# Minibinder design against ribosomal-protein-alanine acetyltransferase

A tryptophan on a target helix marks this site on ribosomal-protein-alanine acetyltransferase from Pseudomonadota. Small hydrophobic, polar and charged residues share its helix, and a second tryptophan lies on a nearby strand. Every complex here is a model, and every binding outcome is a prediction drawn from such models.

Target sequence: MIEHTSWGDISEHALRQQVARYMPGGPDQRWALADAKDGLIGTIGLNGIDLLHGRAELAYDLDPHWQGQGLATHAARAVLDWGHAVRRLVRIQATVLDSNARSIAVLERLGMQREGLLHAYRRVRGQPRNFWMFAHLEGTATPPR

Starting binder, 82 residues: MEEEEKKEIAEKVLKELEEKAKEVKEKSKSTFEFIRKMFELAKELISEYLGEDEVEEFLENGPTPDMFANFMIKRAILFGLD

Co-folded model of the target and the binder:
């Protein structure tokens, strides 16, 4: 958690992270992010970690007041880089509702590449919806800059 | 190794990592490099307590994987704020 403030070192002293393994023994690694003052902000992590193929899916569900101003990007950056550096994943992908401009902006700021539109990929409130597929590649597959 | 002993050693290692975090941040050009350096330092410190052959087991089983993952994620988020 990081408050949306201009406090100098508040993030180092007030940051509290709780890790709640969503499905212990499964392929997921998830963290709950909490603010010392405001409580639970949301969750972020890697779903479907596949060490054989070196891939996982980035997923987050953060309070809208905290998205798009830096926290979502910083938290997602940390998870991406941890996944590549510590879990040695080659590919970390994300799917995002095609109308979710805020999350799309986060993924683009992370340097994730838009790979395509997945038609009717998931139901949202009972209705099939389209999702963008994004991916971040590291190691031998990392795109040159 | 008992879970309490693992937790005690992990807490000591994490305290040393905390003390080094600013130096590692200053020598790192990216969050990726920071995380990698901190993780390598963690393995070195664990080896000093337990020997090199025990490092992988210590980091993969019991309460310690979560303790180190939580630390790394927190510090990586803080790295991005500056």

The binder meets the site with two helices. In helix 2, Thr31, Phe32, Ile35 and Phe39 cover the target from Arg77 to Val86, including the helical tryptophan, Trp82. Helix 4 runs from target Trp82 and its neighbor on the strand, Trp31, toward target His74. Each variant is built on the baseline, the best design so far.

Variant 1. Binder Ile77 to Phe, in helix 4, ranks worse than the starting design. The ring keeps the isoleucine's contact with target Ala75 and adds His74, but the binder shifts and its Lys74 leaves target Leu15. The extra bulk may fit only at a cost elsewhere. Ile77 stays.

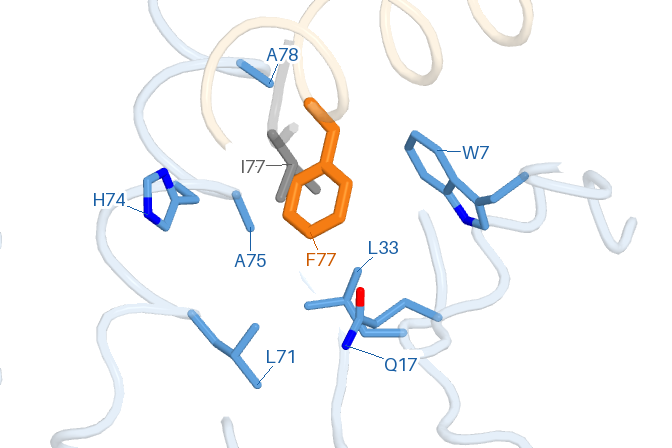
Binder Ile77 to Phe, with the old side chain gray, the new one orange and target residues, including His74 and Ala75, blue. Dashes in these pictures mark polar contacts in a single prediction; some don't hold up in repeat predictions, and the text doesn't count them.

Variant 2. With binder Phe39 to His, in helix 2, predicted affinity rises. Both rings rest against target Val86, but the pose adjusts: binder Met72 reaches target Trp82, while binder Lys74 loses target Leu15. The smaller, more polar ring may let the binder settle better around Trp82. This variant becomes the baseline.

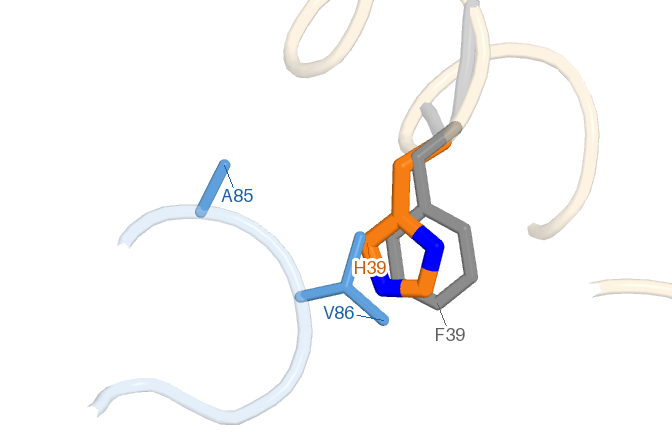
Binder Phe39 to His beside target Ala85 and Val86.

Variant 3. Binder Asn70 to Asp, in helix 4, scores about level with the baseline. Either side chain forms a hydrogen bond with target Trp31. Both offer an oxygen to the indole NH, which probably explains why the added charge matters little. Asn70 is retained.

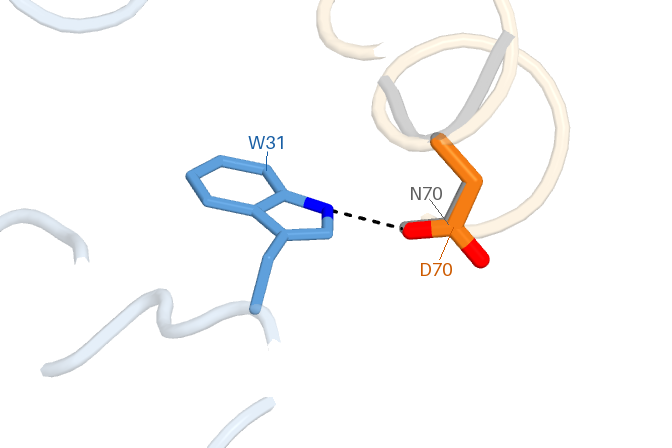
Binder Asn70 to Asp beside target Trp31.

Variant 4. For binder His39 to Tyr, the predicted effect is negative. Tyrosine still touches target Val86, but binder Met72 loses target Trp82, and the backbone hydrogen bond from binder Gly80 to target His74 disappears. As with phenylalanine, a larger ring here seems to hold helix 4 in a less favorable position. His39 stays.

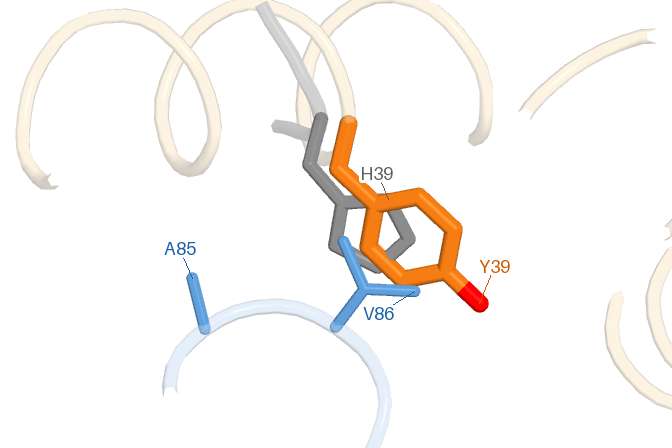
Binder His39 to Tyr near target Ala85 and Val86.

Variant 5. Binder Ala76 to Glu, in helix 4, ranks far lower. Alanine sits against target Ala78, whereas the glutamate variant cannot be placed reliably on the target. Two facing methyl groups suggest a tight, nonpolar spot with no room for a long, charged side chain. The baseline is unchanged.

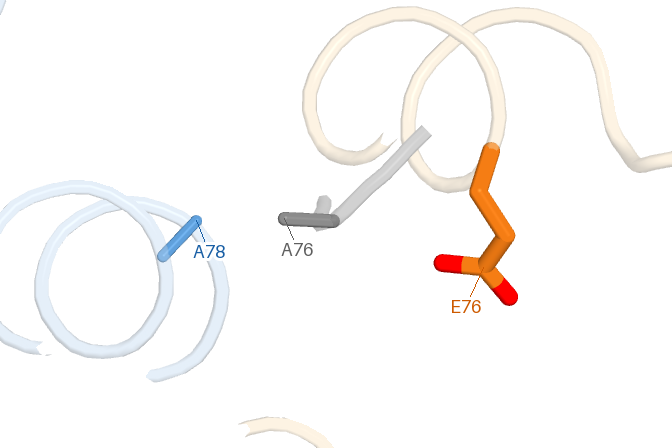
Binder Ala76 to Glu, overlaid on the earlier pose beside target Ala78.

Variant 6. Binder Asn70 to Asp, Ala76 to Met and Leu81 to Phe together score far below the baseline. The original residues meet target Trp31, Ala78 and the Leu71/His74 pair, respectively, but the variant yields no dependable complex. Asp70 is tolerated alone, so crowding by Met76 or Phe81 is a plausible cause, though their effects cannot be separated. None is kept.

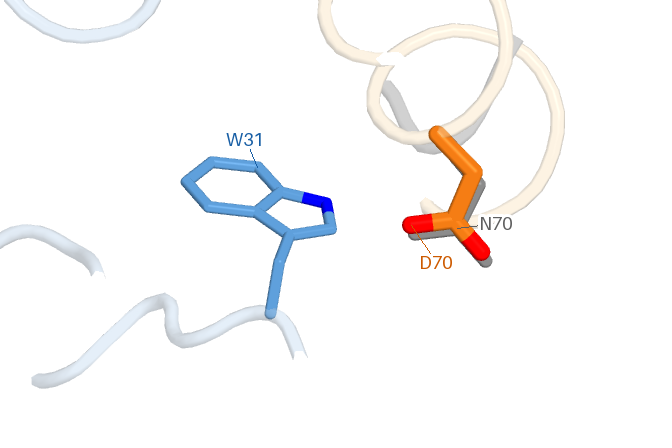
Binder Asn70 to Asp from the combined variant, overlaid on the earlier pose near target Trp31.

Variant 7. With binder His39 to Asp, Ala76 to Gly and Gly80 to Val, predicted affinity falls sharply. In the baseline, these positions touch target Val86, touch Ala78 and hydrogen-bond to His74, respectively; the variant's placement is uncertain. A charge beside valine, a helix loosened by glycine or a branched residue near the helix end could each contribute. The set is dropped.

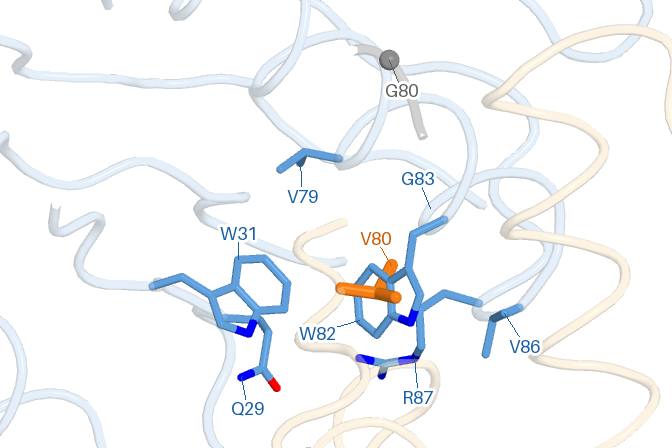
Binder Gly80 to Val, overlaid on the earlier pose, with target residues including Trp31, Trp82 and Val86.

Variant 8. Binder Ile73 to Val, in helix 4, ranks lower. Isoleucine lies among target Trp31, Val79 and Trp82. Valine, one carbon smaller, keeps the tryptophans but no longer reaches Val79, and binder Met72 also loses target Trp82. The hydrophobic recess appears underfilled, and Ile73 stays.

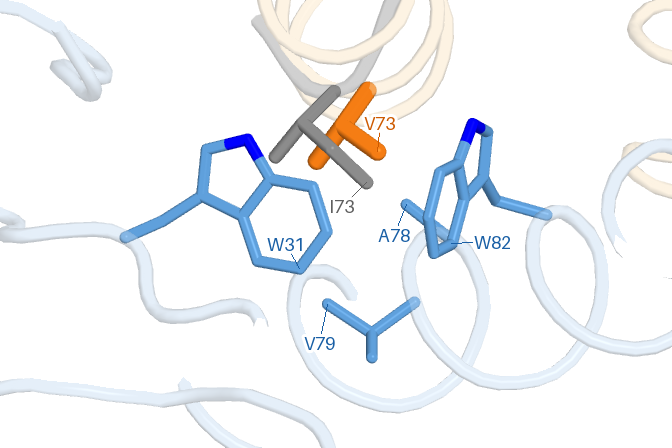
Binder Ile73 to Val among target Trp31, Ala78, Val79 and Trp82.

Variant 9. Binder Ile77 to Lys has a strongly negative predicted effect. Isoleucine covers target Ala75, while lysine leaves the model without a credible binding arrangement. Burying a charge on this nonpolar surface is probably costly. Together with the phenylalanine result, this suggests a preference for a medium-sized hydrophobic residue, and Ile77 remains.

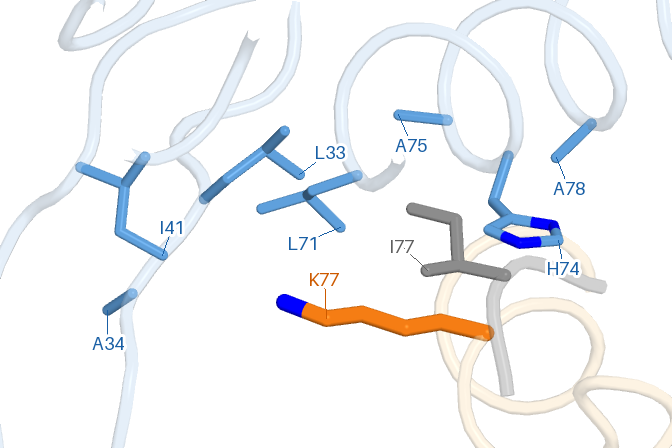
Binder Ile77 to Lys, overlaid on the earlier pose near target Leu33, His74 and Ala75.

Variant 10. Binder Ile73 to Tyr ranks far worse. The fit among target Trp31, Val79 and Trp82 gives way to a complex too uncertain to interpret. If valine is too small for this recess, tyrosine is likely too large, and its hydroxyl may lack a partner. The baseline holds.

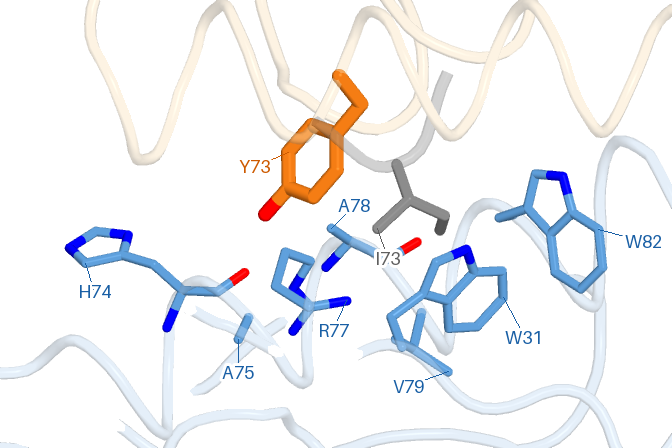
Binder Ile73 to Tyr, overlaid on the earlier pose among target Trp31, Val79 and Trp82.

Variant 11. Binder Phe32 to Tyr, in helix 2, scores above the baseline. The residue keeps its contacts with target Asp81, His84 and Ala85, along with its backbone hydrogen bond to Asp81. It now also touches and hydrogen-bonds to Glu138 in a target loop. The gain probably comes from the hydroxyl finding a carboxylate while the ring keeps its place. Tyr32 joins His39 in the baseline.

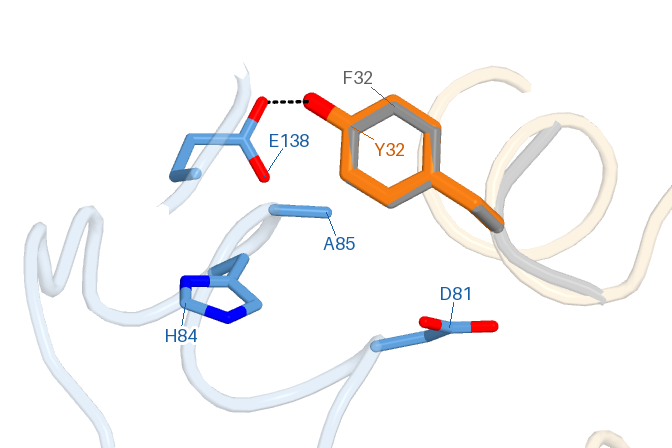
Binder Phe32 to Tyr near target Asp81, His84, Ala85 and Glu138, with the old binder overlaid on the new pose.

Variant 12. Binder Ser30 to Asn, in the loop before helix 2, leaves predicted affinity essentially unchanged. Neither residue makes lasting contact with the target, which may be why one small polar side chain can replace the other. The binder shifts, and a baseline contact between its Leu78 and target Trp7 is lost without evident cost. The substitution is not adopted here.

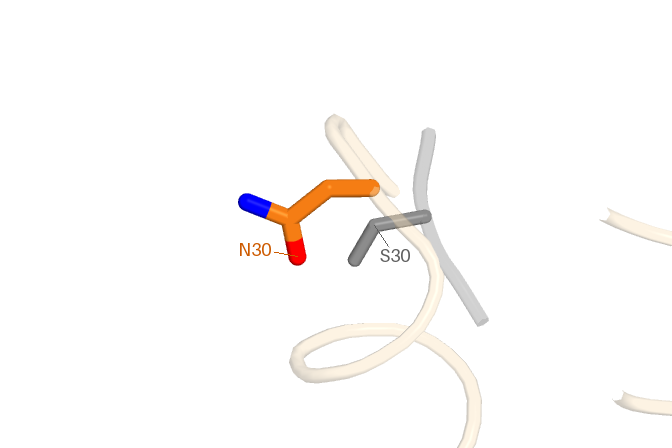
Binder Ser30 to Asn, with no target residue near enough to show.

Variant 13. Binder Gly80 to Tyr, near the end of helix 4, ranks about even with the baseline. Glycine's backbone hydrogen bond to target His74 is replaced by packing against the same histidine, and binder Leu78 loses target Trp7. The new contact may roughly offset the losses. Gly80 stays.

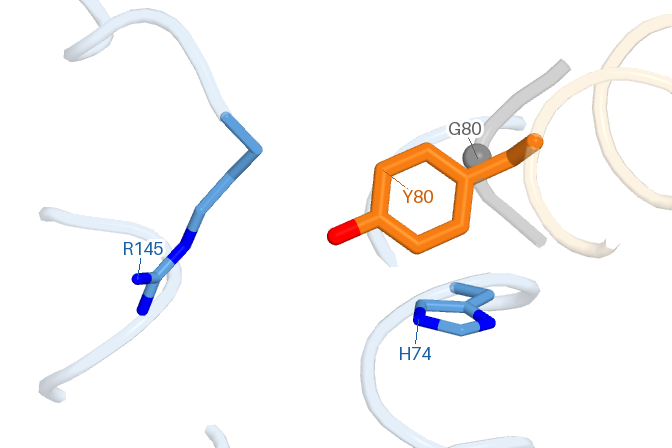
Binder Gly80 to Tyr near target His74 and Arg145, with the old binder overlaid on the new pose.

Variant 14. Binder Ala69 to Leu, in helix 4, scores far below the baseline. Both residues touch target Trp82, but with leucine the binder moves and its Leu78 parts from target Trp7. That loss also occurs in the two preceding variants without penalty, so it explains little. More likely, leucine is too bulky for a close approach to Trp82. Ala69 is retained.

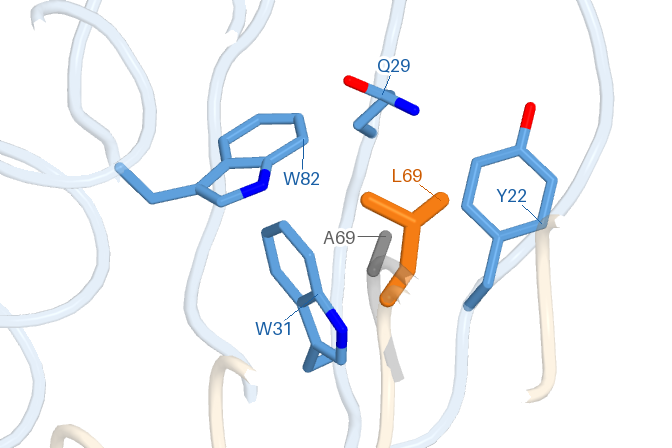
Binder Ala69 to Leu near target Tyr22, Gln29, Trp31 and Trp82.

Variant 15. With binder Ala10 to Val, Lys27 to Glu and His39 to Asn, predicted affinity falls. Positions 10 and 27, in helix 1, have no persistent target contact before or after. Asn39 still touches target Val86, and binder Leu81 gains target Trp7, so the contacts do not explain the decline. No single substitution can be blamed, and all are dropped.

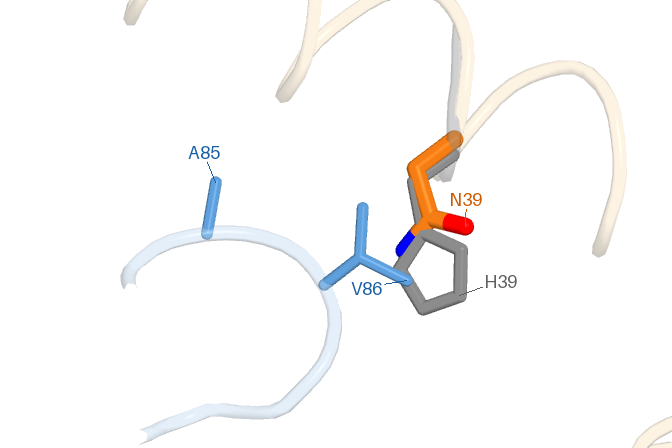
Binder His39 to Asn beside target Ala85 and Val86.

Variant 16. Binder Ser30 to Asn, Glu48 to Lys in helix 2 and Asp82 to Ser at the C-terminus together rank higher. None of these positions engages the target consistently in either design, so direct contacts offer no explanation. Asn30 alone is neutral, and the other two substitutions make the acidic binder less negative. A longer-range electrostatic effect is possible, but no variant isolates it. All three enter the baseline.

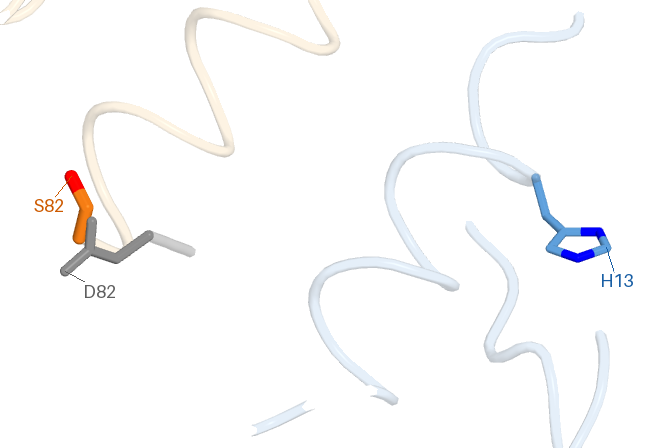
Binder Asp82 to Ser, shown with target His13.

Variant 16 is the best design overall. It ranks far better than the start, and its interface is modeled with confidence. It carries Ser30 to Asn, Phe32 to Tyr, Phe39 to His, Glu48 to Lys and Asp82 to Ser.

Final binder: MEEEEKKEIAEKVLKELEEKAKEVKEKSKNTYEFIRKMHELAKELISKYLGEDEVEEFLENGPTPDMFANFMIKRAILFGLS

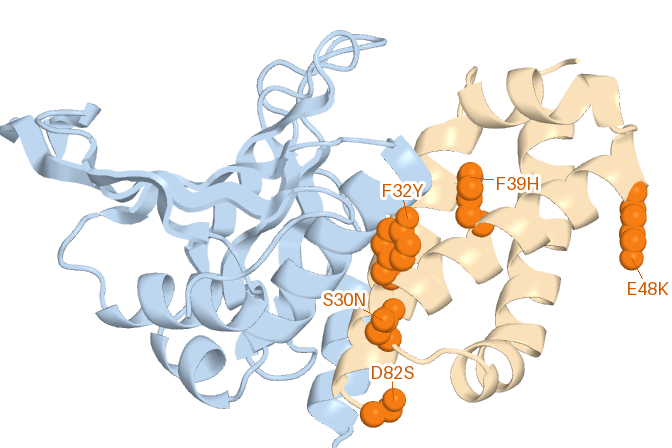
The final complex, with the target pale blue, the binder pale orange and side chains that differ from the start as orange spheres.

Against this target, the predictions favor a closely fitted nonpolar face on binder helix 4. Ile73 fills the space among target Trp31, Val79 and Trp82, with binder Met72 also against Trp82, and binder Ile77 covers target Leu33 and Ala75. Alanine suits binder positions 69 and 76, opposite target Trp82 and Ala78. The edges are more tolerant: binder position 70 hydrogen-bonds to target Trp31 as Asn or Asp, and position 80 meets target His74 as Gly or Tyr.

On helix 2, binder Thr31 and Ile35 flank target Asp81, though neither is varied. The predictions favor tyrosine at binder position 32, reaching target Glu138, and a compact histidine at 39, beside target Val86. A less negative binder may also help. They disfavor larger rings at binder position 39, leucine's bulk at 69, a smaller or much larger residue at 73, charge at 76 or 77, and phenylalanine at 77.